# Binding a strand edge among mixed charges: a nanobody against a WGR domain protein

How does a binder grip a surface where acids, bases and hydrophobic side chains lie side by side? This site on a WGR domain-containing protein from Bacillus offers an exposed strand beside a helix bearing both kinds of charge, so a side chain attracted to one neighbour may be repelled by the next. Nothing here is measured in an experiment: structures and binding effects alike are computational predictions.

Target sequence: MIHQYEIDFSVVYGGKEKGLQSAIIPANSLEEANKKLKSEVKRRFGKCYVRIHTANLYVSEDSRYAIV

Starting nanobody (VHH): QVQLQESGGGLVQPGGSLRLSCSASGSGFIIYKMGWYRQALGKQRELVANIDRGGNANYIDSVKGRFTISRDNAKNMVYLQMNSLKPEDTAVYFCNARASYRDSSDIIYRYWGQGTQVTVSS

Backbone model:
Amino acid sequence: MIHQYEIDFSVVYGGKEKGLQSAIIPANSLEEANKKLKSEVKRRFGKCYVRIHTANLYVSEDSRYAIV
Amino acid sequence: QVQLQESGGGLVQPGGSLRLSCSASGSGFIIYKMGWYRQALGKQRELVANIDRGGNANYIDSVKGRFTISRDNAKNMVYLQMNSLKPEDTAVYFCNARASYRDSSDIIYRYWGQGTQVTVSS
Repeated sequence: MIHQYEIDFSVVYGGKEKGLQSAIIPANSLEEANKKLKSEVKRRFGKCYVRIHTANLYVSEDSRYAIV
Repeated sequence: QVQLQESGGGLVQPGGSLRLSCSASGSGFIIYKMGWYRQALGKQRELVANIDRGGNANYIDSVKGRFTISRDNAKNMVYLQMNSLKPEDTAVYFCNARASYRDSSDIIYRYWGQGTQVTVSS
């Protein structure tokens, strides 16, 4: 079953760590979400790697409004 | 990547008004939703309002009727008009954007600005 995972990460490029970023990834598991994010970031930016800081099931901030 | 820059914060008396602005820069992105969050001293960051590309806006109950979010899609700008300000609105206000790359990702990135201080005090 596909879930949404929120991953806080940074990108290390040229030995320098860029600021913290956040992404929401559809995946069947947290492990798949991590692999998907790492693959996409490397595909897009090339010579870099992804440092995962936190990774959890996504809880929508918008759900507090009961309007979507 | 998307970069966000806020402006318009400041000190204002109760009952006053402020207008916050946020510009989003970057290429290769579709920005699905922009919004404003706030964080008061010692509290968790909370959503205030957001708006999608179609102009559909959402607000938390405590600001309904007082705050208005609007968006200029052509300029990638979002605005928060804050009227009838109260001391409890005092916080750092952060712009937020949800975006994805045009070229093939189902990954949604969330970007944050650095924040702008709003202080409501006599």

Numbering runs sequentially along each chain and follows no antibody scheme.

At the start, the binder's CDR3 loop pairs with the target strand through backbone hydrogen bonds, from I108 to target I24 and from R110 to target S22. Binder Y101, D103, D106 and I107 reach the helix, while framework residues Y37 and L47 meet target E61 and Y65. Each variant adds binder mutations to the current lead, the best design so far.

## CDR3 along the strand and helix

Q: What does Y101R/D106N/R110H, all in CDR3, do to the starting design?

A: Predicted binding is reduced. In the lead, Y101 rests against target R44, D106 forms a salt bridge with target K36, and R110 pairs with target E6 and E61. The variant cannot be placed reliably on the target. Lost charge pairing may contribute, but no single mutation can be blamed.

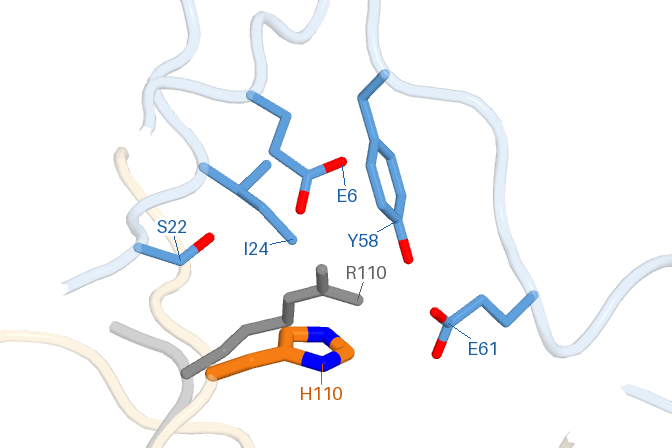
R110H overlaid on the earlier pose, with the old side chain gray, the new one orange, and target E6, S22, I24, Y58 and E61 blue. These views use one predicted model apiece and draw its polar contacts as dashes; only those that persist from model to model count as bonds in the text.

Q: How does Y101W/S104Q/I107M, in the same loop, compare?

A: It is predicted to bind worse. It enlarges the ring lying on target R44, lengthens a serine that grazes target R43, and replaces the branched isoleucine against target I25 and E40 with flexible methionine. With no dependable model of the complex, the cause stays open.

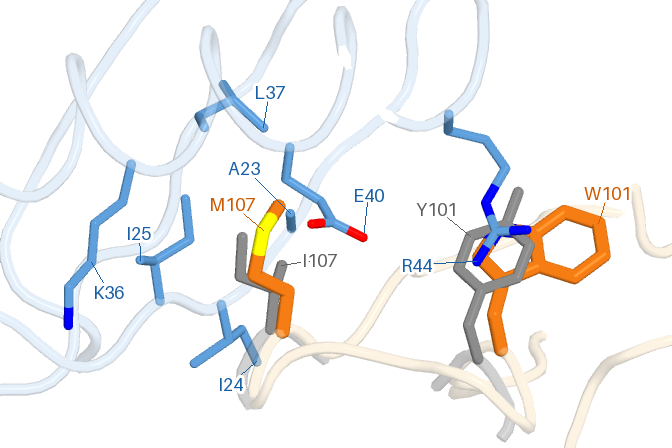
I107M and Y101W, with target A23, I24, I25, K36, L37, E40 and R44.

Q: What happens with S104F alone?

A: Predicted binding is essentially unchanged, and serine stays. The serine only brushes target R43, and phenylalanine finds no lasting partner, so its added hydrophobic surface apparently goes unused.

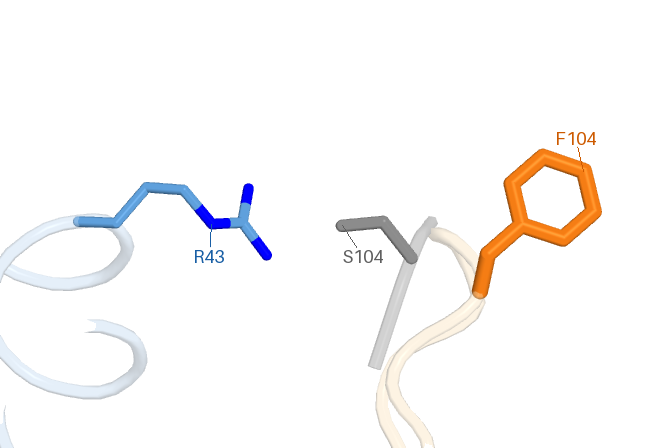
S104F, with target R43.

Q: What comes of exchanging one base for another with R110K?

A: Predicted binding is improved, and this variant becomes the current lead. Like arginine, lysine forms salt bridges with target E6 and E61, lies against I24 and keeps the backbone bond to S22. Its smaller charged group may fit more easily, but the matching contacts do not explain the gain.

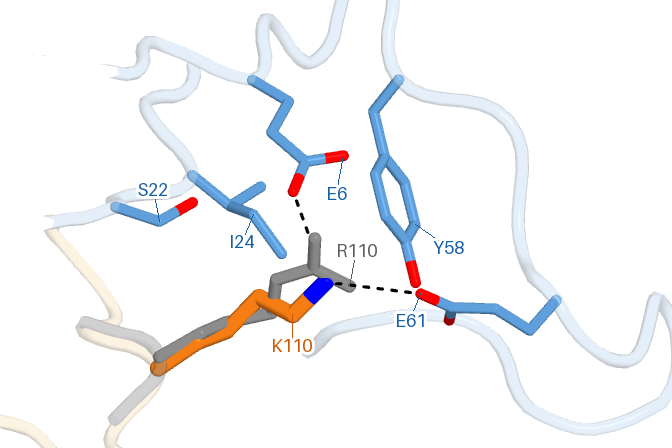
R110K, with target E6, S22, I24, Y58 and E61.

## The CDR2 rim and the helix face

Q: Does removing a CDR2 side chain with N58G matter?

A: Predicted binding stays about the same, and the mutation is not kept. Neither asparagine nor glycine holds a contact with the target, which fits a position outside the interface in this pose.

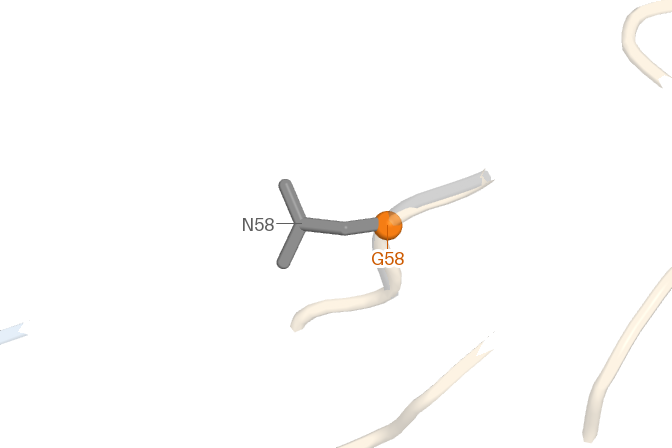
N58G, with the old binder overlaid on the new pose and no target residue near enough to draw.

Q: Back in CDR3, how does S104N fare?

A: The calculation favors it, and N104 joins K110 in the current lead. By now S104 hydrogen-bonds to target E40. Asparagine keeps that bond and also nestles against the glutamate, suggesting that its longer polar side chain fits more snugly. The binder shifts as well, and its D106 loses the salt bridge to target K36, so the effect may not be purely local.

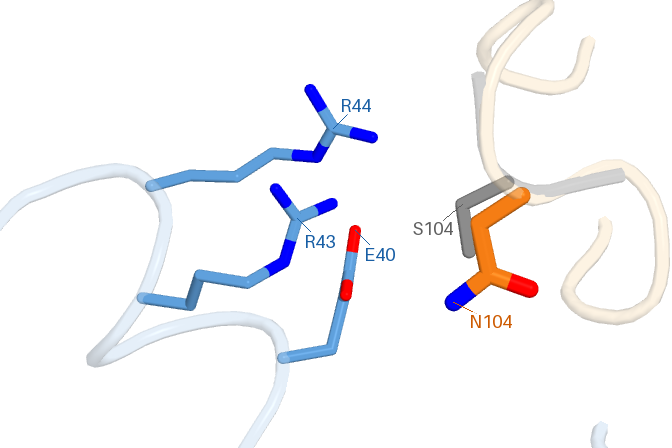
S104N, with target E40, R43 and R44.

Q: What does an aromatic ring do further along the loop, in I107F?

A: It leaves predicted binding about level, so the lead keeps isoleucine. Both side chains lie against target I25 and E40, and phenylalanine also reaches K36. Touching more of the helix brings no clear advantage here.

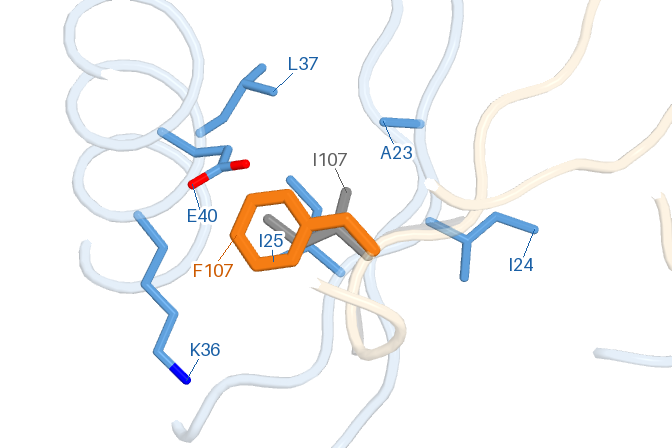
I107F, with target A23, I24, I25, K36, L37 and E40.

Q: What follows from K33T/N58P/I107L, which alters each CDR?

A: Predicted binding is sharply reduced, and no trustworthy pose emerges. Binder K33 and N58 have no stable target partners in the lead, whereas I107 sits on target I25 and E40. Proline could distort CDR2, or leucine's different branching could fit poorly, but these effects cannot be separated from each other or from K33T.

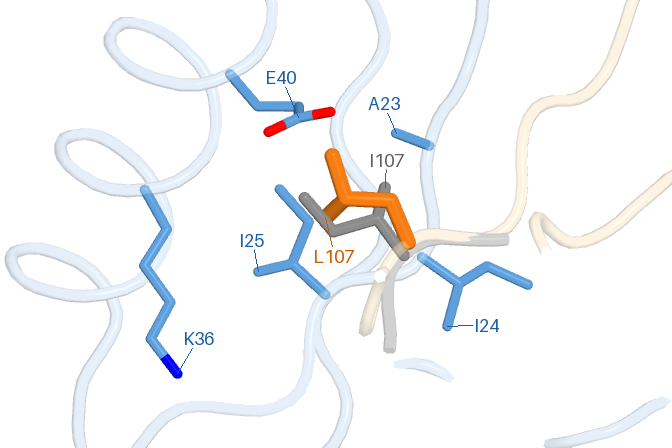
I107L, with target A23, I24, I25, K36 and E40.

Q: How does a more hydrophobic CDR3, Y101M/D106I/Y109F, perform?

A: It is disfavored by the calculation. M101 still meets target R44, I106 still meets P26, and F109 adds target E40 and R44 to the tyrosine's contacts with F9 and A23. The binder moves, bringing its Y37 against target E61 but breaking the salt bridge from its D103 to R44. That loss may outweigh the added packing.

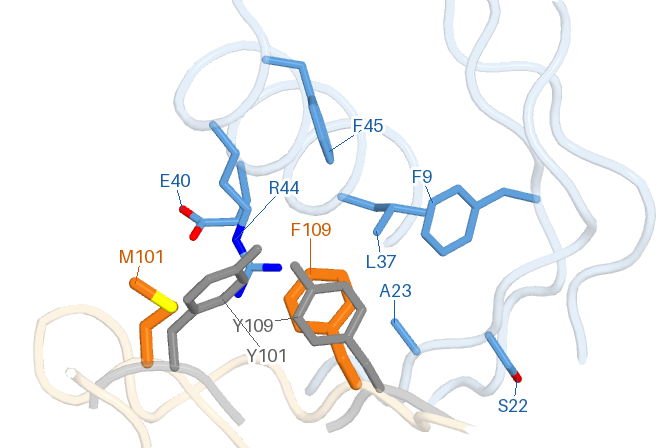
Y109F and Y101M, with target F9, S22, A23, L37, E40, R44 and F45.

## The strand edge and its charged neighbours

Q: What is the effect of K110H on its own?

A: By the model, this variant is much less likely to bind. Histidine keeps the backbone bond to target S22 and touches I24, but lysine's salt bridge to target E6 disappears. Histidine is shorter and mostly uncharged at neutral pH. Since arginine and lysine both make that bridge, a long, positive side chain appears important here.

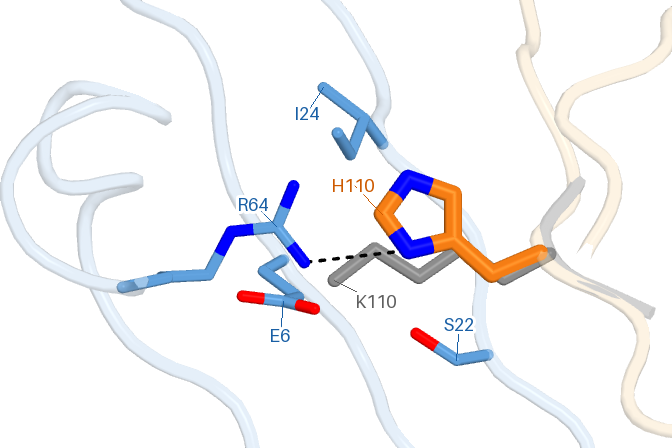
K110H, with target E6, S22, I24 and R64.

Q: What about Y32W/R98F/I107F, with new aromatic rings in CDR1 and CDR3?

A: This variant is predicted to bind better, and all three mutations enter the current lead. F98 trades arginine's hydrogen bond to target Y58 for hydrophobic contact with I24. F107 again adds target K36, while position 32 has no persistent contact before or after. As the pose adjusts, binder Y37 settles against target E61 and binder N50 hydrogen-bonds to D62. I107F alone makes little difference, so the gain probably needs at least one of its companions.

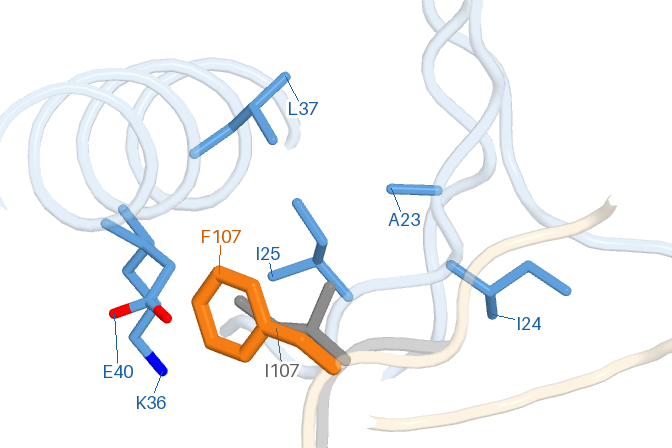
I107F, with target I25, K36, E40 and nearby A23, I24 and L37.

Q: How does the model respond to an acid in CDR3, Y101E?

A: Predicted binding is greatly reduced. Tyrosine lies against target R44, and glutamate forms a salt bridge there instead, but it also brings negative charge close to target E40. Repulsion and the loss of the ring's broad surface probably cost more than the bridge returns.

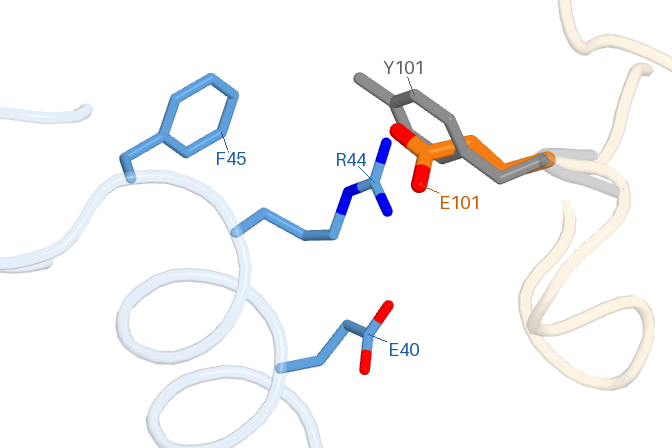
Y101E, with target E40, R44 and F45.

Q: Where does F98R/Y101R/K110H, which restores the original residue at 98, leave the design?

A: It is strongly disfavored by the calculation, which finds no convincing pose. The mutations remove the rings lying on target I24 and R44, along with the lysine paired with target E6. K110H is damaging alone in an earlier lead and likely contributes, though its share is unknown.

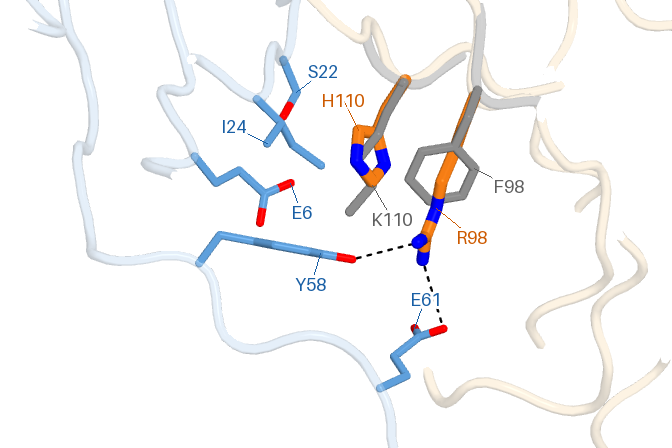
K110H and F98R, with target E6, S22, I24, Y58 and E61.

## Around target D62, A23 and R44

Q: What results from N58M/F107H/I108T, spanning CDR2 and CDR3?

A: Predicted binding is roughly unchanged, and the lead stands. M58 lies against target D62 and Y65, where asparagine only skims D62. H107 covers the same target residues as phenylalanine, and T108 retains the backbone bond to target I24, which needs no particular side-chain group. Small gains and losses could also be cancelling.

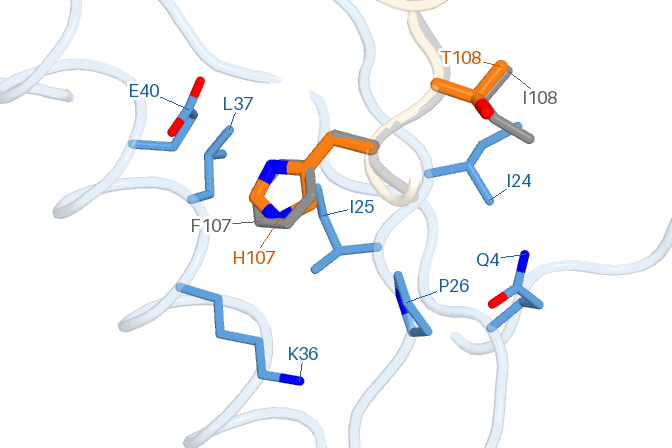
F107H and I108T, with target Q4, I24, I25, P26, K36, L37 and E40.

Q: How do the amides of N50Q/D103Q/Y109N fare in those same loops?

A: The variant is predicted to bind far worse. In the lead, N50 hydrogen-bonds to target D62, Y109 covers target A23, and D103 forms salt bridges with target R43 and R44 despite lying near E40. The mutations put all of these at risk, but the new pose is too uncertain to show which matters most.

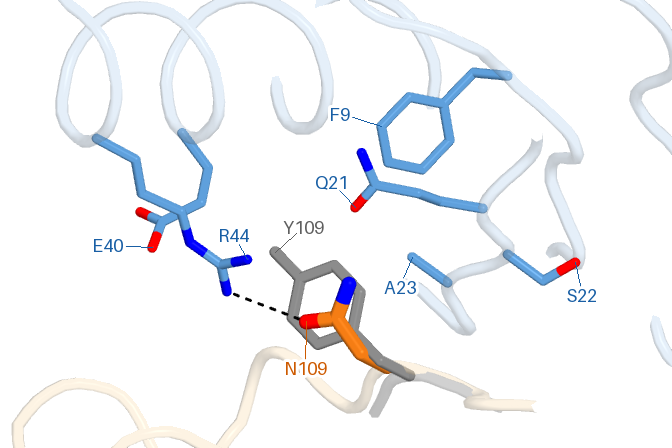
Y109N, with target F9, Q21, S22, A23, E40 and R44.

Q: And K33R/I108N/Y109E, in CDR1 and CDR3?

A: Binding becomes much less likely, by the model, and no reliable complex is found. In the current lead, K33 pairs with target D62, I108 bonds to the backbone of I24, and Y109 rests on A23. A charge on that nonpolar spot is plausibly costly, although the other mutations may contribute.

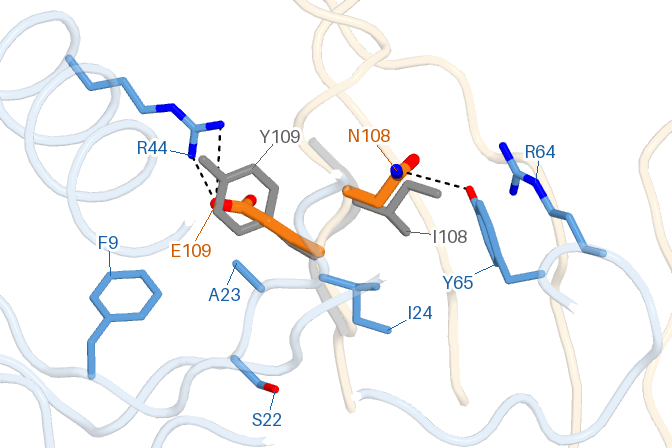
Y109E and I108N, with target F9, S22, A23, I24, R44, R64 and Y65.

Q: What does Y109T do by itself?

A: Predicted binding is steeply reduced. Replacing the tyrosine over target A23 is enough to leave the binder without a credible pose. Threonine is probably too small to cover that surface, a reading consistent with the variants carrying asparagine or glutamate here. Of the replacements tried, only phenylalanine comes with a defined pose.

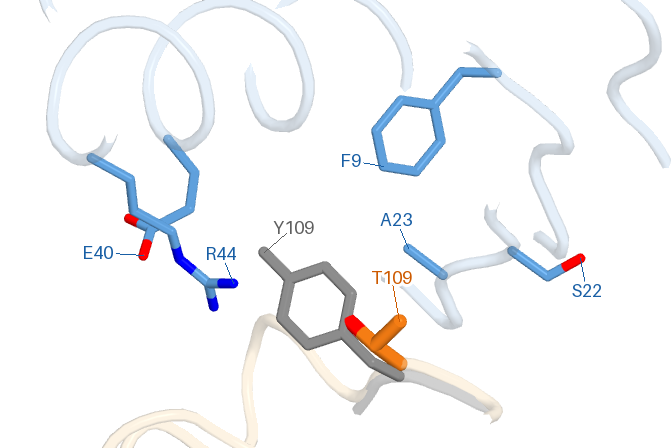
Y109T, with target F9, S22, A23, E40 and R44.

Q: How does the shorter acid in Y101D behave?

A: The calculation heavily disfavors it. Aspartate replaces the ring's packing with salt bridges to target R43 and R44, but sits near E40. Binder D103 moves away from E40 and loses its own bridge to R44, suggesting that the binder's acids compete. Elsewhere, binder N58 replaces N50 in bonding to target D62, I108 touches target V68, and Y109 hydrogen-bonds to R44. As with glutamate, new contacts apparently cannot offset repulsion and the missing ring.

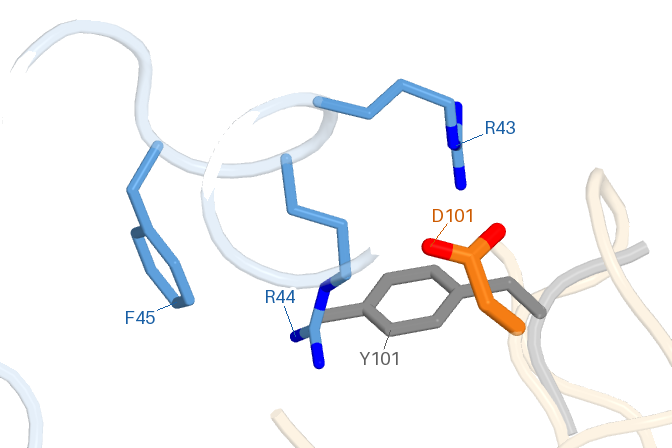
Y101D, with target R43, R44 and F45.

## The whole interface

The best design overall carries Y32W/R98F/S104N/I107F/R110K. It is predicted to bind far better than the start, with moderate confidence in the modelled interface.

Final sequence: QVQLQESGGGLVQPGGSLRLSCSASGSGFIIWKMGWYRQALGKQRELVANIDRGGNANYIDSVKGRFTISRDNAKNMVYLQMNSLKPEDTAVYFCNAFASYRDNSDFIYKYWGQGTQVTVSS

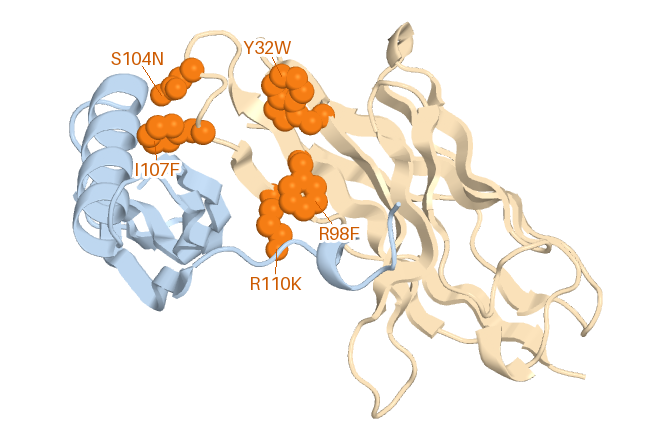
The final complex, with the target pale blue, the binder pale orange and the side chains that differ from the start as orange spheres.

The predictions favor a CDR3 whose backbone pairs with target S22 and I24 through binder positions 110 and 108. Position 110 calls for a positive charge that reaches target E6, with lysine preferred to arginine. Tyrosine is the favored residue at 109, over target A23, and at 101, against target R44. At 104, asparagine suits target E40. Single mutations support each of these preferences.

The evidence is less direct for a hydrophobic ring at binder 98 against target I24, an acid at 103 facing target R43 and R44, and binder K33 and N50 as partners for target D62. Binder positions 58, 107 and 108 appear to allow some variety, with isoleucine, phenylalanine and histidine all able to pack at 107.

The changes to avoid, by these predictions, are histidine at 110, a small polar residue at 109, and an acid at 101, where reaching the target's arginines also means approaching its E40.